# Substitutions in a minibinder against ribulose-phosphate 3-epimerase

How can a small helical protein cover a surface where carboxylates lie among aromatic and aliphatic side chains? Burying the nonpolar groups risks stripping water from the charged ones. This site on ribulose-phosphate 3-epimerase, from a Paceibacterota bacterium, poses that problem for an 87-residue minibinder. All structures and outcomes here are computed predictions, and none comes from an experiment.

Target sequence: MQISPAILTDSLATFSQQLELVKEVPEIKTIQIDIVDAIFADNITLNPSDLVDFDFGKLLIDFHLMTEEPMDYVWELIDCGQQLPTQSVIAQVEKMSYQLDFLEEVKKAGWQAGLAINLFTPLETIEEAAWEYLDQVLLMAVEAGEQGQGFNFSVFAKIEELKILIKKFNKESKISIDGGIKIEQLKFLQKAGVDQIAVGSALFNAESFKNEYNKLKKELA

Starting binder: MDELREALKARARARLRRIAARRGGDVLPAAEEFLANEDNLDRAFDAARERFPDLFENVTTPRDLRLLQLIVEDKVDRAFYRRRRRR

Co-folded model of the target and the binder:
């Protein structure tokens, strides 16, 4: 199970500080960058174009779009081009007009494509035709983009349901979890067959980012 | 004249210009063309105000102002990138 630090901020200074913390741990290959537009959730972040001057080193970026009409952000990312080391683009389905169009454009740009499902959104919201393009499904264990929520264990029932859909439609699809993840959930998520987790405040608010990352990795060993 | 309106537009203009300059290629000329039409900024500002009217009417803290700046900047970004997707 892979651990990706997740950066959610409206501050270039905070982004710079958090990126440097991540770069000090060479085992970390991927970061998640959360994009929130104040419409999807009661929060707002920097946009991808704000980030083009940062040195990501060897890191790859998974963008998590918590926005209205995430296709508009795909256009921004295409315009950024190789100035960002984009690996994947994952968008919340709940304010998206056309799942297939989104996924096709992401794949055409050369990125892995994913859909994210909010805590109370049913998995049936994913259109059957979308499964061919889905490299990843991201399940939120909290309400997307909101702060101060604890990990909701009801997500485990969704993980089991999602595994059935993956077997049926696309065995190559990966399962990702985001929201309120701390050390006490790691073993349960690993046992459930989760491929990747996004961890934000548990890492960045720790006294030592590096030591906390190492604790999470040891828990999985 | 709405002094907040003009300040938010000026900040969004300066930000888009700065971002486009860092990108190079045809991005800076496209941003200058977009910004030369004041209607583009006015429509983006009006879209932000329509979606968040209480924030625009009740600016009381530095955090409120920062939120409005980010919201207006995002609406300018959406308008600019939608225009560029013409191919």
């Amino acid at each position: 199970m892979q651990i990706s630090p997740a950066i959610l901020t409206d501050s270039l200074a905070t982004f710079s500080q958090q990126l440097e913390l991540v770069k000090e741990v060479p085992e970390i290959k991927t970061i998640q960058i959360d994009i929130v537009d104040a419409i999807f959730a009661d929060n707002i972040t920097l946009n991808p174009s704000d980030l083009v001057d940062f040195d990501f080193g060897k890191l790859l970026i998974d963008f998590h779009l918590m926005t209205e009409e995430p296709m508009d952000y795909v256009w921004e990312l295409i315009d950024c081009g190789q100035q960002l080391p984009t690996q994947s683009v994952i968008a919340q389905v709940e304010k998206m007009s056309y799942q297939l169009d989104f996924l096709e454009e992401v794949k055409k740009a050369g990125w892995q494509a994913g859909l994210a499902i909010n805590l109370f959104t049913p998995l049936e919201t994913i259109e059957e035709a979308a499964w061919e393009y889905l490299d990843q499904v991201l399940l939120m264990a909290v309400e997307a983009g909101e702060q101060g929520q604890g990990f909701n264990f009801s997500v485990f029932a969704k993980i089991e349901e999602l595994k059935i859909l993956i077997k049926k439609f696309n065995k190559e699809s990966k399962i990702s979890i985001d929201g309120g993840i701390k050390i006490e959930q790691l073993k349960f998520l690993q046992k459930a067959g989760v491929d990747q987790i996004a961890v934000g405040s548990a890492l960045f608010n720790a006294e030592s980012f590096k030591n906390e990352y190492n604790k999470l990795k040891k828990e999985l060993a | 004249m709405d002094e907040l309106r003009e300040a938010l537009k000026a900040r969004a203009r300066a930000r888009l210009r700065r971002i486009a300059a860092r990108r190079g290629g045809d991005v800076l000329p496209a941003a200058e063309e977009f910004l030369a039409n004041e209607d583009n900024l006015d429509r983006a500002f009006d879209a932000a105000r329509e979606r968040f009217p209480d924030l625009f009417e009740n600016v009381t803290t530095p955090r409120d102002l920062r939120l409005l700046q980010l919201i207006v900047e995002d609406k300018v970004d959406r308008a600019f990138y939608r225009r560029r997707r013409r191919r």

The binder meets the target mainly through helices 1 and 5. Each step modifies the incumbent, the best design so far.

## Step 1: F52->H

F52->H, in a binder loop, is predicted to strengthen binding and is carried forward. Phenylalanine rests against target A38 and I39, while histidine keeps only A38. A more polar ring may suit this acidic surface, but the contacts alone do not explain the gain.

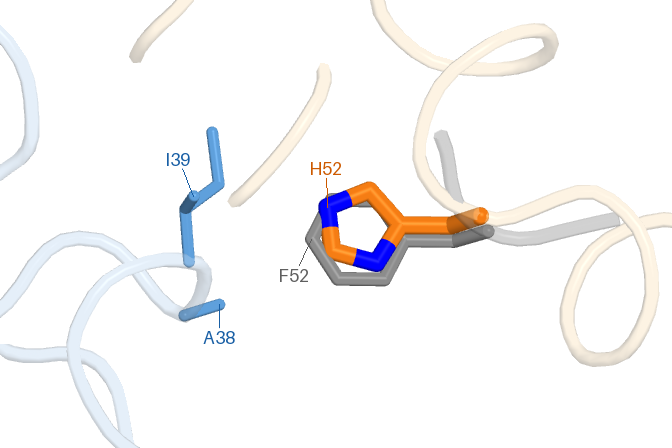
F52->H beside target A38 and I39, with the old side chain gray, the new one orange and target residues blue. Each close-up shows one of several predicted models, with close polar atoms joined by dashes; the description keeps to bonds found in a majority of the models.

## Step 2: D74->G

D74->G, in helix 5, ranks far lower and is discarded. Aspartate hydrogen-bonds to target N47 and Y73, whereas the glycine variant cannot be placed reliably. Glycine has no side chain to make those bonds and may also loosen the helix.

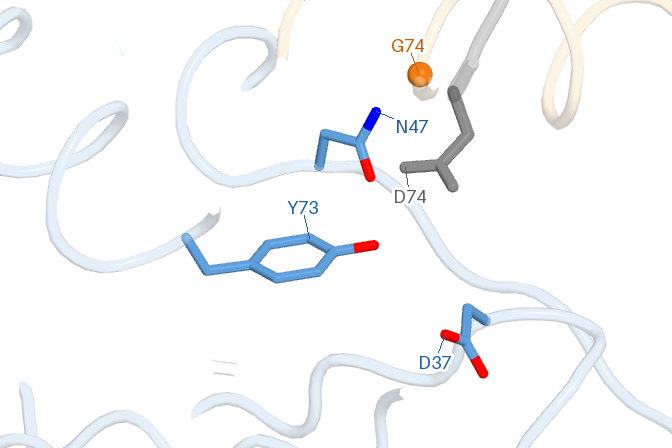
D74->G with target D37, N47 and Y73.

## Step 3: I19->L and R23->L

Together, I19->L and R23->L in helix 1 are predicted to boost binding, and both join the incumbent. Position 19 stays against target S49. L23 gives up arginine's salt bridge to target D79 and its hydrogen bonds to the D79 and C80 backbone, but still covers V52 and C80.

Binder V27 and R85 gain contacts with target D79, while binder Y81 loses its hydrogen bond to S49. Leucine plausibly suits the nonpolar patch, though neither substitution can be credited alone.

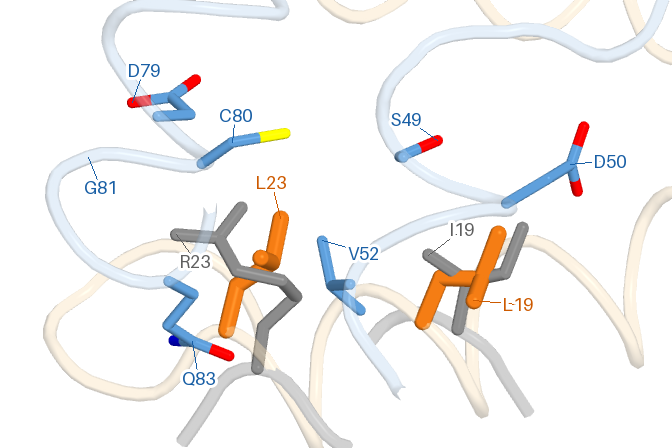
I19->L and R23->L with target S49, V52, D79, C80 and Q83.

## Step 4: L19->I and D77->N

With L19->I in helix 1 and D77->N in helix 5, the design is expected to be a weaker binder, so the incumbent stays. Isoleucine only grazes target S49 and D50. Asparagine removes a negative charge near target E76 but loses the hydrogen bond to N47. Binder R63 also loses its salt bridge to target D10. Either substitution could be responsible.

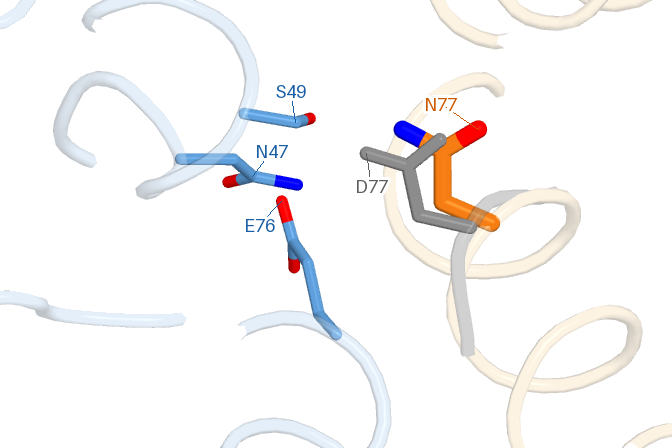
D77->N with target N47, S49 and E76.

## Step 5: R82->L

R82->L, in helix 5, is predicted to be very harmful and is dropped. Arginine forms a salt bridge with target D72, which leucine cannot do, and no dependable binding arrangement emerges. That charge pair probably helps anchor the helix.

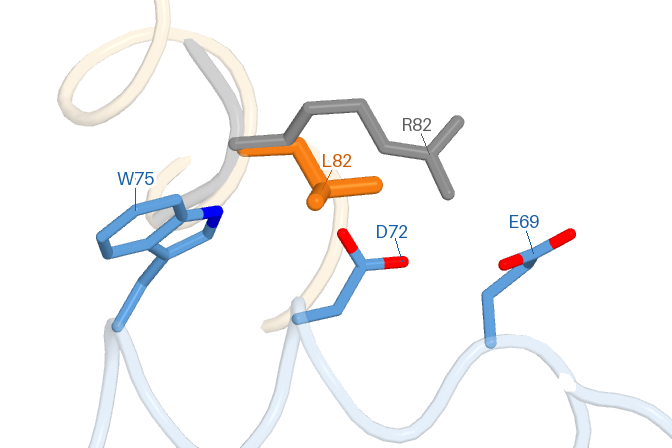
R82->L laid onto the earlier design's pose, near target E69, D72 and W75.

## Step 6: L70->M

The helix 5 substitution L70->M ranks about level with the incumbent and is not kept. Either side chain lies against target D10 and I44, suggesting some latitude in nonpolar shape. Binder L67 gains contact with I44, while binder R63 loses its bridge to D10.

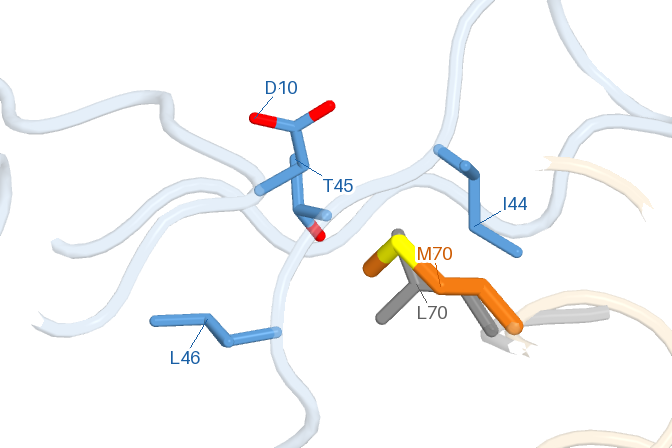
L70->M with target D10, I44, T45 and L46.

## Step 7: D77->Q

D77->Q is predicted to diminish binding, so aspartate remains. Glutamine merely brushes target N47, S49 and E76, without the hydrogen bond to N47. Helix 1 gains contacts, but binder R63 and L70 lose theirs with target D10. As step 4 also suggests, aspartate's hydrogen bond may outweigh any repulsion from E76.

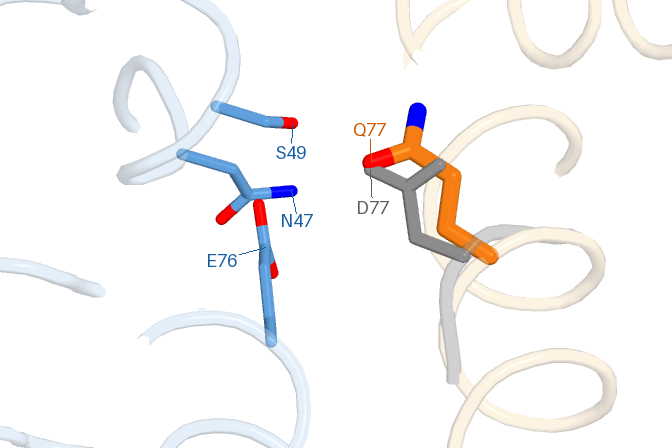
D77->Q with target N47, S49 and E76.

## Step 8: R22->A

R22->A, in helix 1, is predicted to be harmless, though it is not adopted. Alanine gives up packing against target V52 and D53, along with the D53 salt bridge, while the backbone hydrogen bond to target Q83 survives. The arginine side chain apparently adds little net benefit.

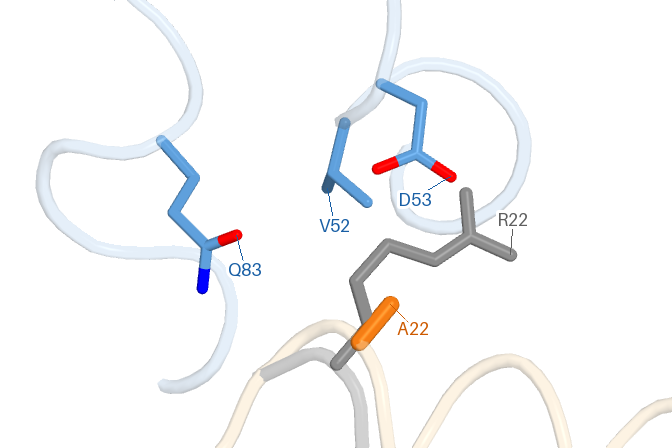
R22->A with target V52, D53 and Q83.

## Step 9: K75->E

Reversing a helix 5 charge with K75->E is predicted to weaken binding sharply, and lysine stays. It makes only glancing contact with target I39, yet the glutamate variant has no trustworthy placement. The contacts do not explain this, although repulsion from the acidic surface is plausible.

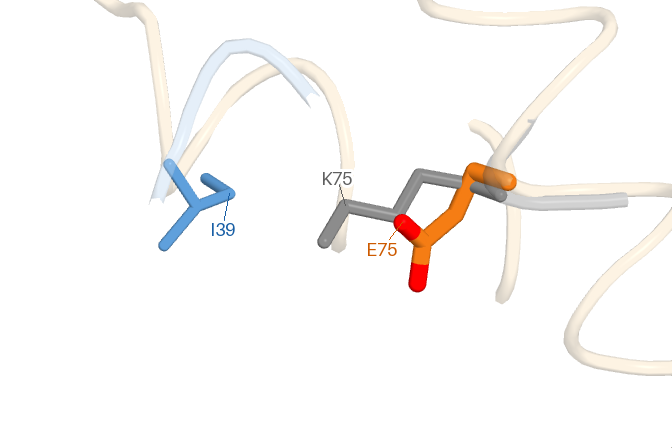
K75->E laid onto the earlier design's pose, near target I39.

## Step 10: D74->N

D74->N leaves the ranking essentially unchanged, and the incumbent stands. Asparagine preserves the hydrogen bonds to target N47 and Y73. Set beside the glycine result, this suggests that position 74 depends on a short hydrogen-bonding side chain more than on charge.

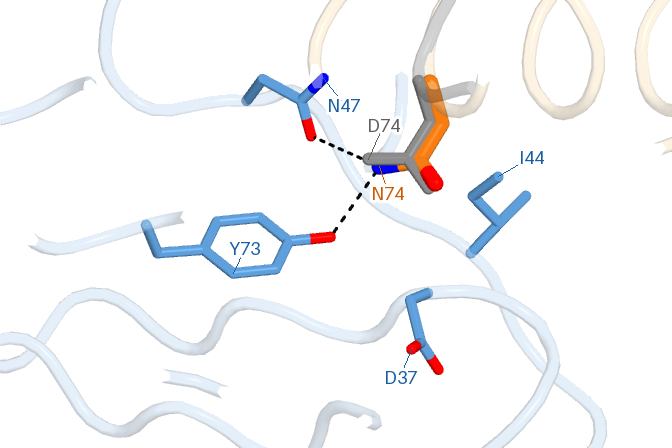
D74->N with target D37, I44, N47 and Y73.

## Step 11: R63->Q

Predicted binding holds steady with R63->Q in helix 5, which is not retained. The salt bridge to target D10 disappears and glutamine finds no lasting partner, while binder L67 settles against target I44. The bridge seems dispensable, or the new packing offsets it.

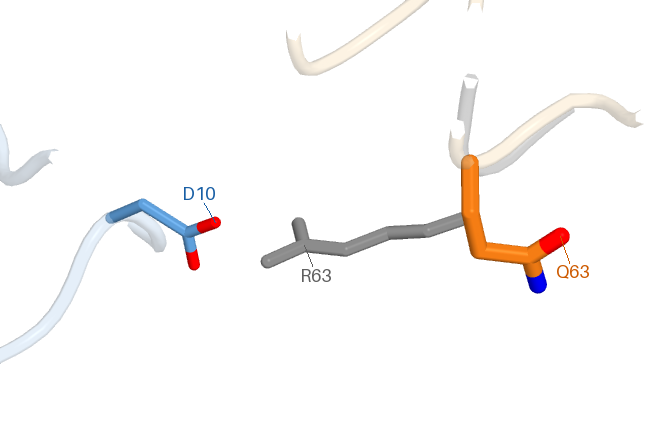
R63->Q with target D10.

## Step 12: R15->H

R15->H, in helix 1, ranks lower and is set aside. The salt bridge to target D50 becomes a hydrogen bond, and binder D77 loses its bond to target N47. Binder R22 now reaches D50 and the target S49 backbone, apparently without compensating. Shorter and mostly neutral, histidine is probably a poorer partner for the carboxylate.

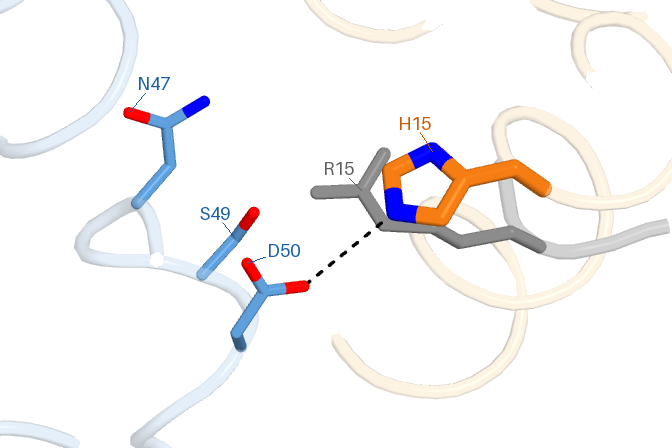
R15->H with target N47, S49 and D50.

## Step 13: L16->M and D74->N

Pairing L16->M in helix 1 with D74->N is predicted to be harmless, and neither is carried forward. Position 16 has no persistent target contact before or after, and N74 again bonds to target N47 and Y73. Binder R78 gains a hydrogen bond to Y73, while binder R22 leaves target V52.

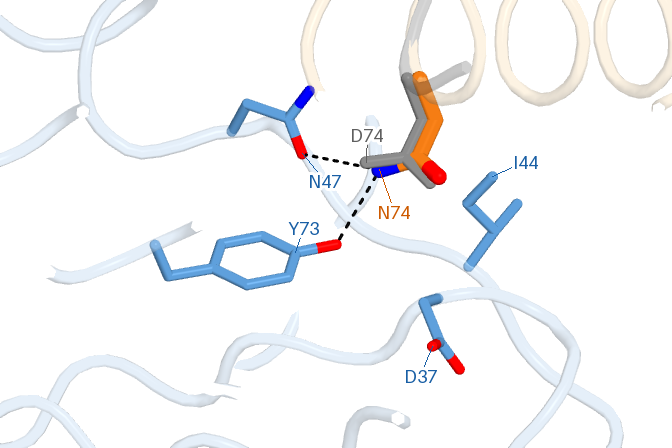
D74->N with target D37, I44, N47 and Y73.

## Step 14: R15->H and L70->M

The combination of R15->H and L70->M is expected to be a weaker binder and is rejected. Histidine scarcely reaches target D50, while methionine maintains leucine's contacts. Binder D77 and R63 lose their links to target N47 and D10, respectively. Steps 6 and 12 point to histidine as the likely cause.

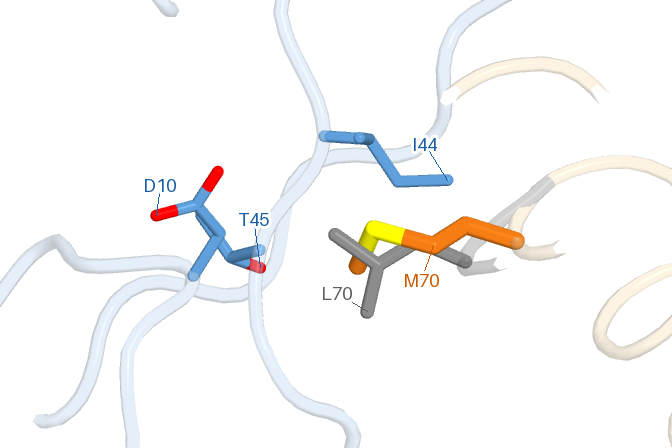
L70->M with target D10, I44 and T45.

## Step 15: L70->M and A79->G

L70->M with A79->G, both in helix 5, ranks about the same, leaving the incumbent in place. Methionine again lies against target D10 and I44, and binder position 79 has no stable target partner in either form. Binder R85 loses its salt bridge to target D79 at no evident cost.

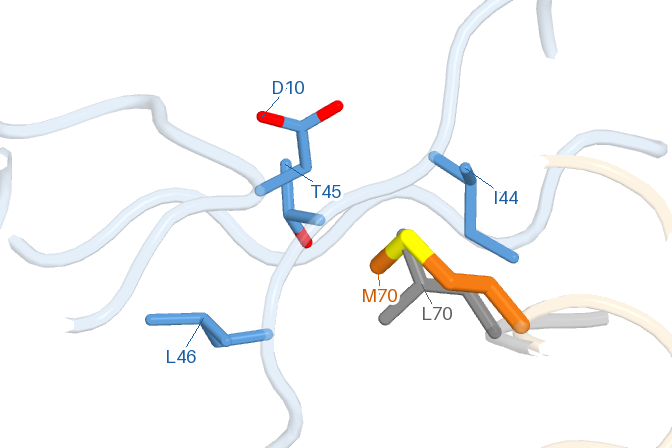
L70->M with target D10, I44, T45 and L46.

## Step 16: R22->F and D74->R

R22->F and D74->R are jointly predicted to be harmful, and neither is kept. Phenylalanine lies against target V52, D53 and Q83 without the salt bridge. R74 still bonds to target N47 and Y73, adding hydrogen bonds to the V36 and T45 backbone and packing that extends to D37 and I44.

Binder L23 and R85, however, lose polar links to target Q83 and D79, respectively. Accommodating larger or differently shaped side chains may shift the interface, but the substitutions' effects cannot be separated.

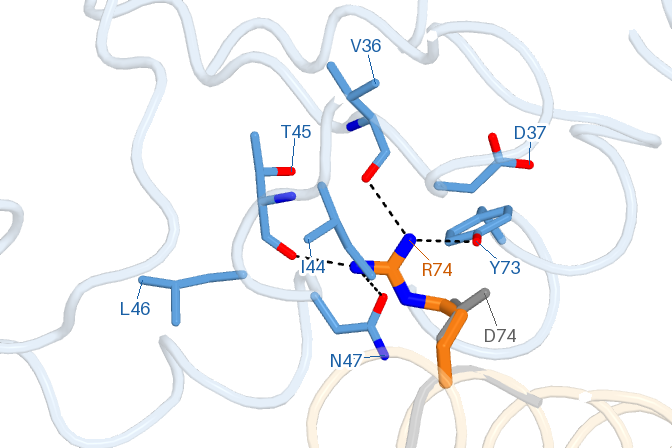
D74->R with target V36, D37, I44, T45, N47 and Y73.

## The resulting design

The best design is the incumbent from step 3, carrying F52->H, I19->L and R23->L. It ranks far higher than the start, and its interface is predicted with confidence.

Final binder: MDELREALKARARARLRRLAARLGGDVLPAAEEFLANEDNLDRAFDAARERHPDLFENVTTPRDLRLLQLIVEDKVDRAFYRRRRRR

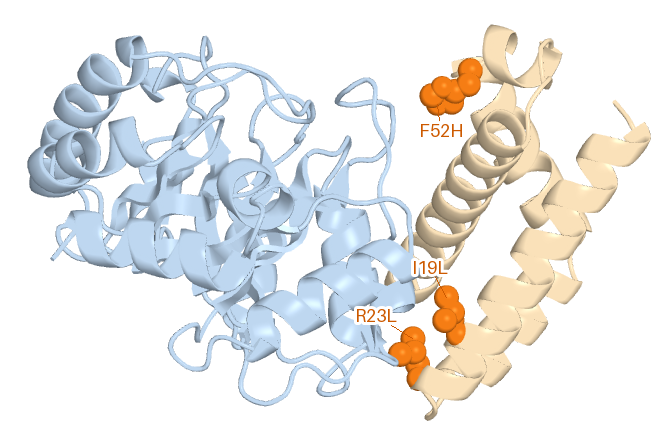
The final complex, with the target pale blue, the binder pale orange and side chains that differ from the start as orange spheres.

## What this target wants

The predictions favor arginines at binder positions 15 and 82, facing target D50 and D72. Around target N47 they favor short hydrogen-bonding side chains: aspartate or asparagine at 74, and aspartate at 77. Leucines at 19 and 23, as a pair, suit the patch around target S49, V52 and C80. Histidine is preferred to phenylalanine at binder position 52, and position 70 accepts leucine or methionine.

The salt bridges from binder R22 and R63 each appear optional. The predictions argue against glycine at 74, glutamate at 75, glutamine at 77, histidine at 15 and leucine at 82, and against combining phenylalanine at 22 with arginine at 74, despite the added contacts.